The binder covers a mostly helical surface of a bacterial PIN domain-containing protein, where leucines, alanines and a tyrosine lie among acidic side chains and a couple of arginines. It is a nanobody of 118 residues, and it meets this surface with all three CDR loops and part of its framework. Every structure and outcome here is a computed prediction, and no binding has been measured.

Target sequence: MNILLDTQMYLWYLAESKALTAERRKAIEKAHRVYVSAVSLWEAVIKISIGRLEADPRDLKDGIAASGFLELPMQVDHSITLSQLPLHHRDPFDRMLVAQAISERFELLTADTRLPPYSKLVRLL

Starting nanobody: QWQLVESGGGLVQAGGSLRLSCTASGFTVSNYRTGWYRQTAGNEREWVAFINPRGATTYADSVKGRFTISRDNAKNTVYLQMNSLKPEDTAVYYCATLNRGRGLRFSWGQGTPVTVSS

Folding the sequences together gives this model.
């Protein structure tokens, strides 16, 4: 089972946050491979620049490998898949993450209740 | 004040072993991701191994099977056992921990140099 983390799941995992419940942590640690998207780093860097996240981008990048996770680059086929998604909400980062999960056939692990209608590959925890 | 102090570096022949220690003060090391990076002159730091609060470990591909990270909670210390050392393992080794109280930033020790002679 290959999992793609949404941005918040990755930040919670890296921080050892209480918001990362035992169920969420178990799902991540039982997965065959866990990916973090370049899109999530882009979103995080925006949050840092506007003061909504206190982090160093180098540390967020290094944290991927240090957690045993893999980087998922953005590819043209992900954008093609994005073009096929319904336009129900406006978060471009969430919608690209869903598109990547569909294109790669990964489960997208999220706490965001708005994402499940996009695909059965969205795993709400 | 939170501190990390590395020790155990030195000169060793290729094929040999060293054990590095990283002792934390001012915080409980087992509450945070803690591990090791290394750096050669003129290059960026390279992660080596990390251990999380639950004891799960991760390793860089270049050291898998040769290095083992472990933690002694009673001593508030993280260890890196380095076996089958190669000249390319020559670097300054840094202990690092992710400090939740200071945002998502690593805090670093001063480093301990390791030289592996051929």
């Amino acid at each position: 089972m290959n999992i793609l983390l949404d941005t918040q799941m990755y930040l919670w995992y890296l921080a050892e946050s209480k918001a990362l419940t035992a169920e969420r942590r178990k799902a991540i640690e039982k997965a065959h491979r866990v990916y973090v998207s370049a899109v999530s780093l882009w979103e995080a860097v925006i949050k840092i620049s506007i003061g909504r996240l206190e982090a160093d981008p180098r540390d967020l990048k290094d944290g991927i490998a240090a957690s045993g996770f893999l980087e998922l680059p953005m590819q043209v086929d992900h954008s093609i898949t994005l073009s096929q998604l319904p336009l129900h909400h406006r978060d471009p980062f969430d919608r690209m993450l869903v598109a990547q999960a569909i294109s790669e056939r990964f489960e997208l692990l999220t706490a965001d209740t708005r994402l499940p209608p996009y695909s059965k590959l969205v795993r709400l925890l | 004040q939170w501190q990390l102090v590395e020790s155990g570096g030195g000169l060793v022949q290729a094929g040999g072993s060293l054990r590095l220690s990283c002792t934390a003060s001012g915080f409980t090391v087992s509450n945070y991701r803690t591990g090791w990076y290394r750096q050669t002159a003129g290059n960026e730091r390279e992660w080596v191994a990390f251990i999380n609060p639950r004891g799960a470990t991760t390793y860089a591909d270049s050291v898998k099977g040769r290095f083992t990270i472990s933690r002694d909670n009673a001593k508030n210390t993280v260890y890196l056992q380095m076996n089958s050392l190669k000249p390319e393992d020559t670097a300054v080794y840094y202990c690092a921990t992710l400090n939740r109280g200071r945002g998502l930033r690593f805090s670093w020790g001063q480093g301990t140099p390791v030289t592996v002679s051929s």

Numbering runs sequentially along each chain and follows no antibody scheme. Each variant is made from, and compared with, the baseline, meaning the best design so far. The starting nanobody is the first baseline.

We begin with R33W/R54I/L104K. Binder R33, in CDR1, hydrogen bonds to target Y13 and forms a salt bridge with target E16. In CDR2, R54 pairs with target E16 and E29, though it also lies against the like-charged target R25. In CDR3, L104 nestles among target L11, A15, A55 and L60.

With R33W/R54I/L104K, predicted binding weakens sharply, and no reliable pose emerges. Losing salt bridges while putting a charge in a nonpolar patch is a plausible cause, but the three effects cannot be separated.

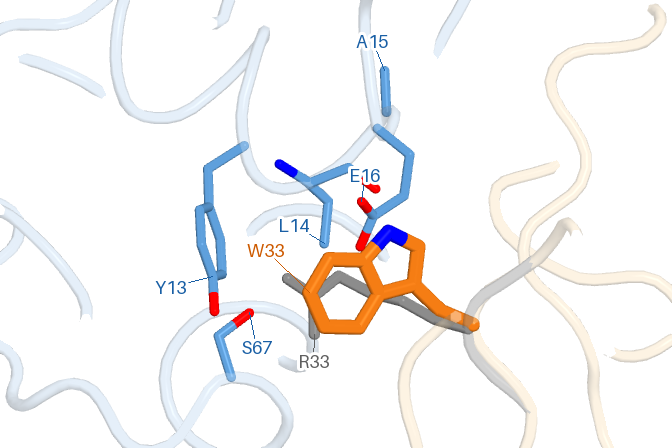
R33W laid onto the baseline pose near target Y13, L14, A15, E16 and S67, with the old side chain gray, the new one orange and target residues blue. Dashes in these pictures mark polar contacts in a single prediction; a bond that most other predictions lack is treated as absent in the text.

R33Q/R54K changes the same two arginines, both partners of target E16. Glutamine is polar but neutral, while lysine keeps the charge.

The predicted outcome is a less stable complex, with the binder's placement uncertain. These side chains may be unable to reproduce arginine's reach and hydrogen bonding.

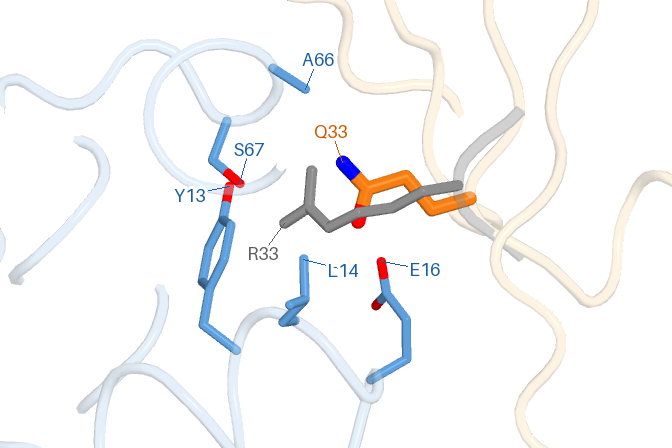
R33Q beside target Y13, L14, E16, A66 and S67.

P53D/R105H replaces a CDR2 proline that rests against target E16 and a CDR3 arginine that lies along target A55 and D56.

Modelled binding under P53D/R105H is impaired, and there is no dependable pose to inspect. Aspartate might repel target E16, and the shorter, mostly neutral histidine might suit the acidic loop less well.

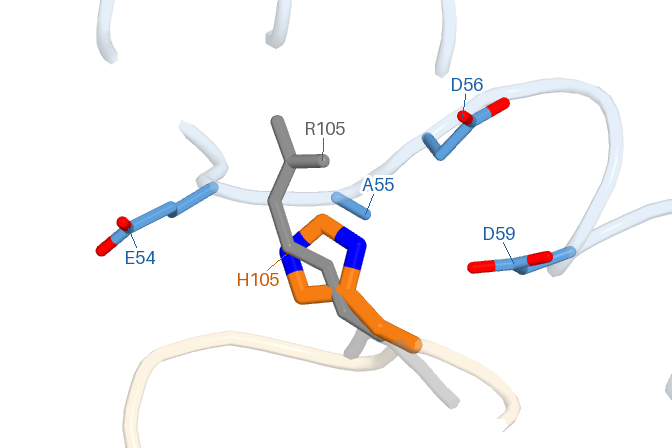
R105H with target E54, A55, D56 and D59.

T28I/L104I alters a CDR1 threonine with no lasting target contact, along with the leucine in the nonpolar patch, whose backbone hydrogen bonds to that of target E54.

According to the structural model, T28I/L104I increases binding, and both mutations enter the baseline. I104 keeps the leucine's contacts, adding target L14 and a backbone hydrogen bond with target D56. Binder N99 now engages target A15, while I28 still has no steady partner. A better-seated CDR3 is a reasonable inference, though neither mutation is tested alone.

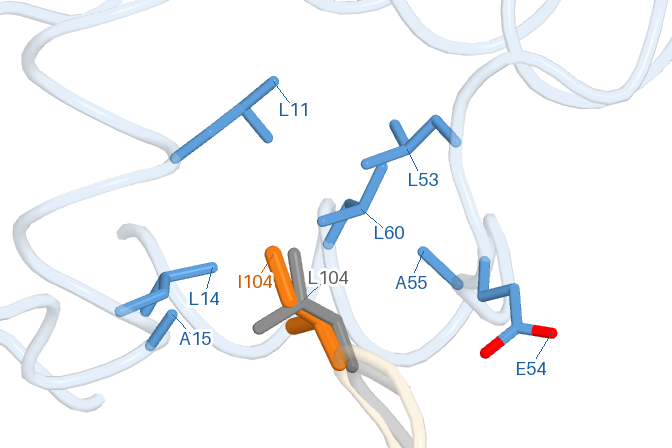
L104I among target L11, L14, A15, A55 and L60.

N31P/I104E puts proline in place of a CDR1 asparagine that only grazes target E16, and glutamate in place of the isoleucine in the nonpolar patch.

Honestly, this mutant looks like a long step backward in the prediction, with no trustworthy pose. Burying a carboxylate among leucines, close to target E54 and D56, is probably costly, and proline may also distort CDR1.

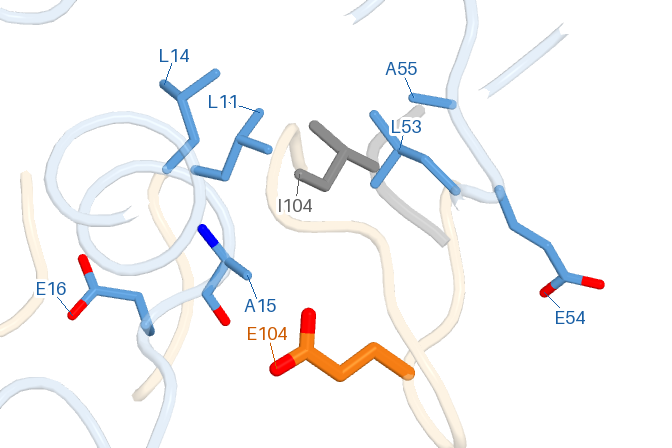
I104E overlaid on the baseline pose, with target L11, L14, A15, E54 and A55.

L98G removes the CDR3 side chain that leans on target L14.

With L98G, computed binding weakens greatly, and the binder has no well-defined position. Because this is a single mutation, we can assign the effect to position 98. Glycine likely both gives up hydrophobic contact and loosens the loop.

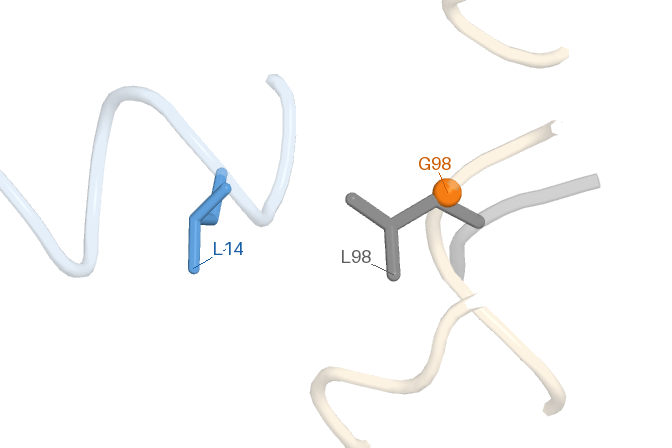
L98G next to target L14.

F106M exchanges an aromatic ring in CDR3 for a flexible thioether chain. The phenylalanine touches target D59 and hydrogen bonds to it through the binder's backbone.

The predicted outcome is a much more stable complex, so M106 is carried forward. Methionine makes the same kinds of contact with target D59, which leaves the gain unexplained. Perhaps a slimmer, more pliable side chain fits more easily.

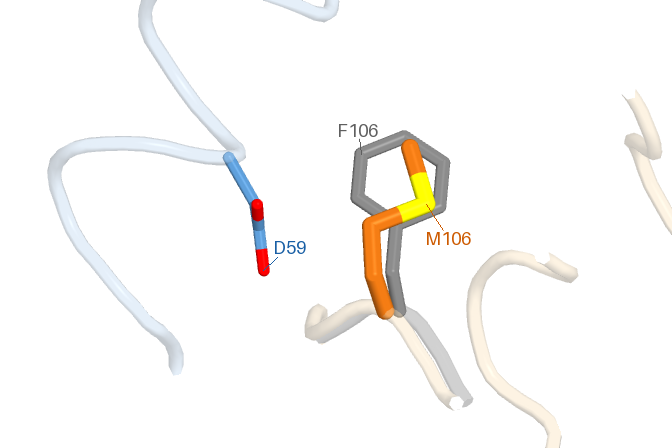
F106M next to target D59.

T34S/N52Q shortens a CDR1 residue that has no steady contact with the target and lengthens a CDR2 residue that just brushes target Y13.

Binding under T34S/N52Q is predicted to be impaired, and the baseline stands. Q52 hydrogen bonds to the backbone of target A66, binder R33 gains contact with target L14, and S34 finds no partner. These contacts do not account for the loss. The threonine may help support the nanobody's own structure.

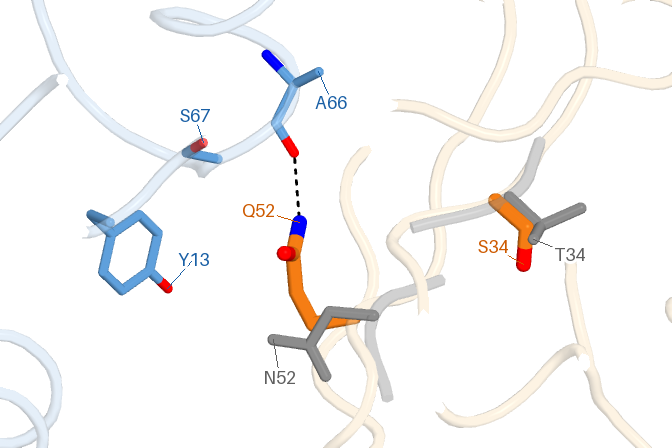
N52Q and T34S with target Y13, A66 and S67.

R33I/N52Q/I104L changes each CDR. In the baseline, R33 engages target Y13 and E16 but sits near the positive target R25. Binder N52 skims target Y13, and I104 fills the nonpolar patch.

According to the structural model, this combination increases binding, and all three mutations join the baseline. I33 makes only glancing contacts, while Q52 hydrogen bonds to target Y13 and the backbone of target S67. L104 keeps all the isoleucine's contacts, so those do not require isoleucine. Binder T58 shifts from target A66 to A65, binder W47 leaves target A66, and binder Y37 gains contact with target D62.

Glutamine at 52 has now appeared in both a loss and a gain, so context may matter. Removing R33 could give it access to target Y13 while easing repulsion from target R25.

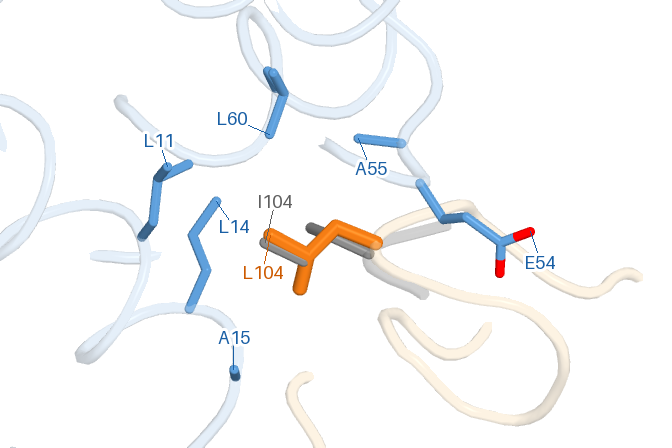
I104L among target L11, L14, A15, E54, A55 and L60.

L104S puts a small hydroxyl side chain where leucine contacts target L11, L14, A15, A55 and L60.

Frankly, the modelled mutant looks like a major setback, and it lacks a convincing pose. Serine could still offer the same backbone hydrogen bonds, so the loss points to the missing hydrophobic bulk.

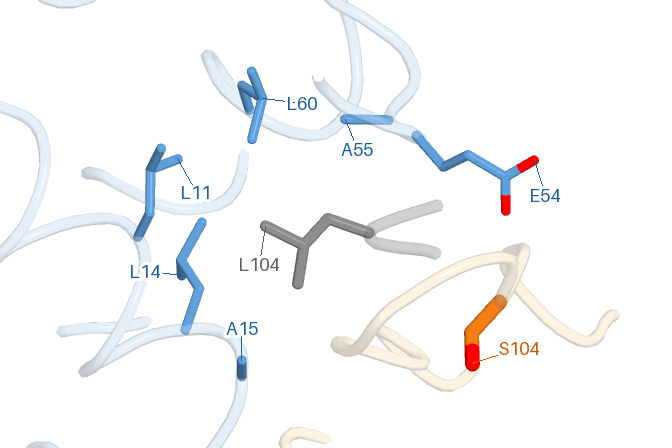
L104S laid onto the baseline pose, with target L11, L14, A15, E54, A55 and L60.

In F50L/T58R/G103A, two mutations fall in CDR2, where F50 covers target A66 and T58 hydrogen bonds to the backbone of target A65. G103, in CDR3, lightly touches target E54.

With these three mutations, expected binding falls steeply, and the pose is unresolved. Leucine may cover the alanine less well than a flat ring, arginine may crowd the helix, or CDR3 may need glycine's backbone freedom. This variant cannot distinguish among them.

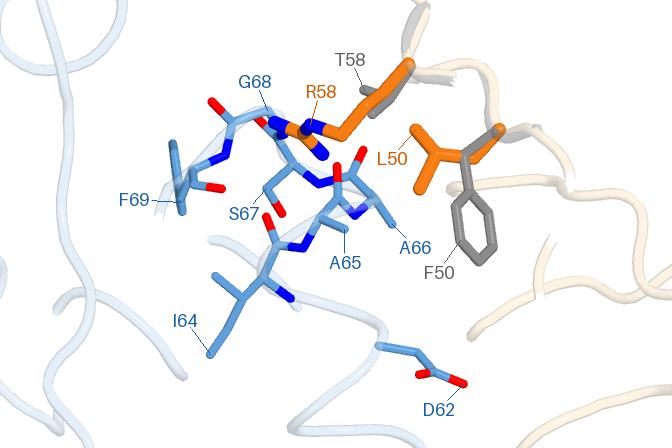
T58R and F50L overlaid on the baseline pose, near target D62, A65, A66, S67 and G68.

N31D/Q52R/M106L changes the asparagine at the fringe of target E16, the glutamine bridging target Y13 and S67, and the methionine against target D59.

The computed outcome is a destabilized complex. D31 has no steady contact, and L106 keeps those of methionine. R52 engages target Y13 and pairs with target E16, but it gives up target S67 and approaches target R25. Binder T58 slips back to target A66. The arrangement recalls that of R33 and suggests that a salt bridge here may not repay its costs, although the other mutations could contribute.

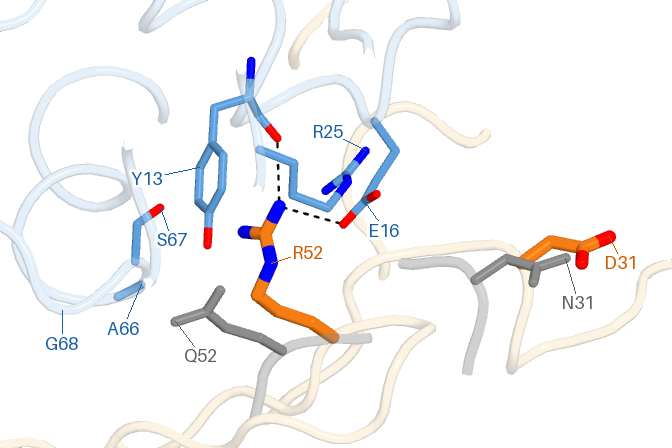
Q52R and N31D with target Y13, E16, R25, A66 and S67.

N99E/L104E/R105L lies entirely in CDR3. N99 hydrogen bonds to the backbone of target A15, L104 occupies the nonpolar patch, and R105 rests on target A55.

Predicted binding under these mutations is severely impaired, with no credible pose. The loop becomes considerably more negative opposite an acidic surface, so repulsion probably compounds the loss of the leucine.

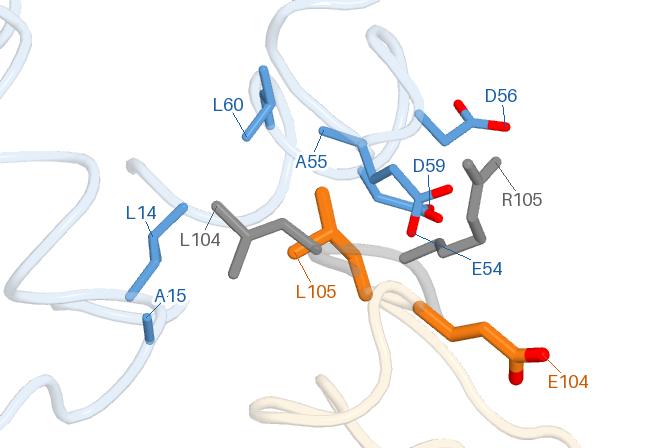
L104E and R105L laid onto the baseline pose, with target L14, A15, E54, A55, D56 and D59.

R105V changes only the arginine that lies against target A55, substituting a short, branched, neutral side chain.

According to the structural model, R105V greatly decreases binding. Valine still touches target A55, so direct contacts offer no explanation. Arginine may supply longer-range attraction to target E54, D56 and D59, an idea consistent with the histidine and leucine variants at this position.

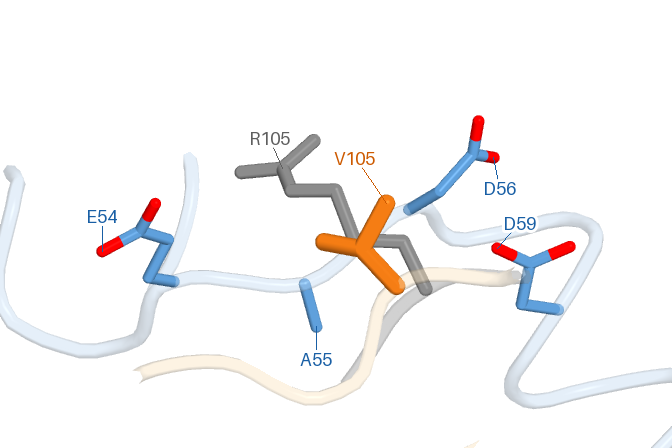
R105V with target E54, A55, D56 and D59.

L104G strips away the side chain that sits among the target's leucines and alanines.

In the prediction, this mutant looks like a large step backward, and the binder cannot be placed with confidence. As with serine, the patch is presumably left unfilled, and a second glycine after binder G103 may make the loop floppier.

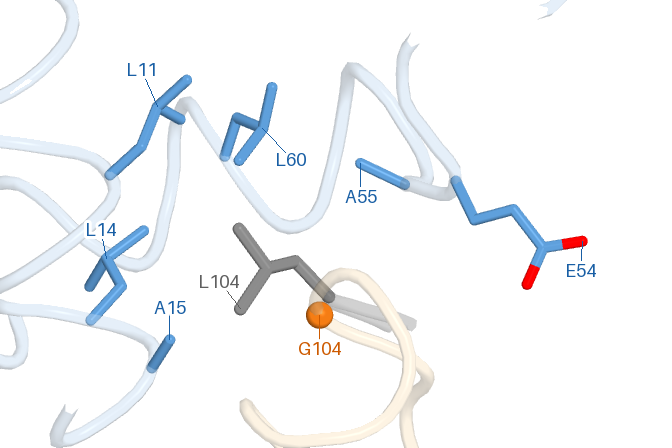
L104G overlaid on the baseline pose, with target L11, L14, A15, E54, A55 and L60.

Q52Y/T58Q/L104Y enlarges three binder residues: Q52, which bonds to target Y13 and S67; T58, which bonds to target A65; and L104 in the nonpolar patch.

With Q52Y/T58Q/L104Y, modelled binding weakens drastically, and no clear pose remains. Tyrosine may be too large or too polar for the patch, but disrupted CDR2 hydrogen bonds could matter as much.

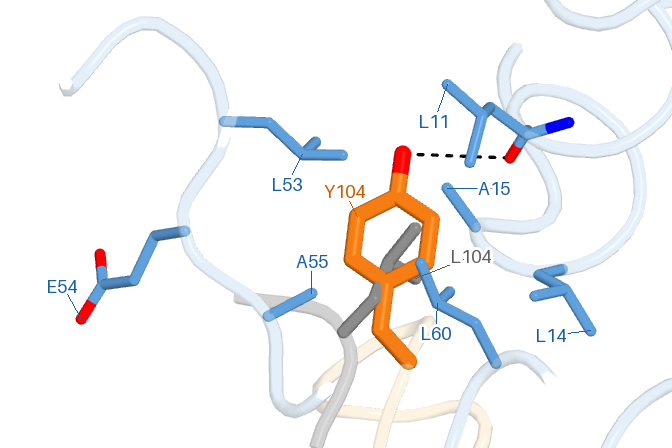
L104Y among target L11, L14, A15, L53, A55 and L60.

The best design overall is the baseline established by R33I/N52Q/I104L. It differs from the start by T28I/R33I/N52Q/F106M, with position 104 back at leucine. Its interface is modelled with confidence, and it is predicted to bind far better than the starting nanobody.

Final sequence: QWQLVESGGGLVQAGGSLRLSCTASGFIVSNYITGWYRQTAGNEREWVAFIQPRGATTYADSVKGRFTISRDNAKNTVYLQMNSLKPEDTAVYYCATLNRGRGLRMSWGQGTPVTVSS

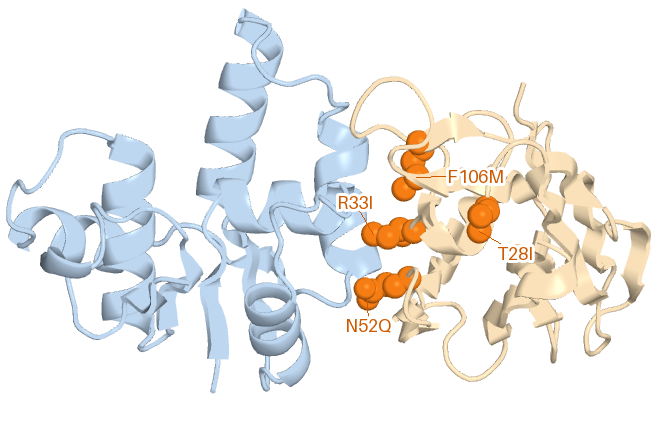
The whole final complex, with the target pale blue, the binder pale orange and the side chains that differ from the start as orange spheres.

Against this target, the predictions favor a CDR3 anchored by aliphatic side chains: leucine or isoleucine at binder 104 for the patch of target L11, L14, A15, A55 and L60, and leucine at 98 against target L14. Around that anchor they favor arginine at 105 and methionine over phenylalanine at 106. In the best model, binder N99 also bonds to the backbone of target A15, and binder R102 pairs with target E54.

In CDR2, where the evidence comes from combined mutations, the favored arrangement is glutamine at 52 alongside isoleucine at CDR1 position 33, with F50 and T58 retained against target A66 and A65. Framework residues Y37, E44 and W47 meet target D62, R58 and A65 respectively, though no variant tests them.

The predictions most clearly disfavor glycine at binder 98, glycine or serine at 104, and valine at 105. Less directly, they argue against a charge or tyrosine at 104, added negative charge facing the target's acidic loops, and arginine at 52, close to target R25.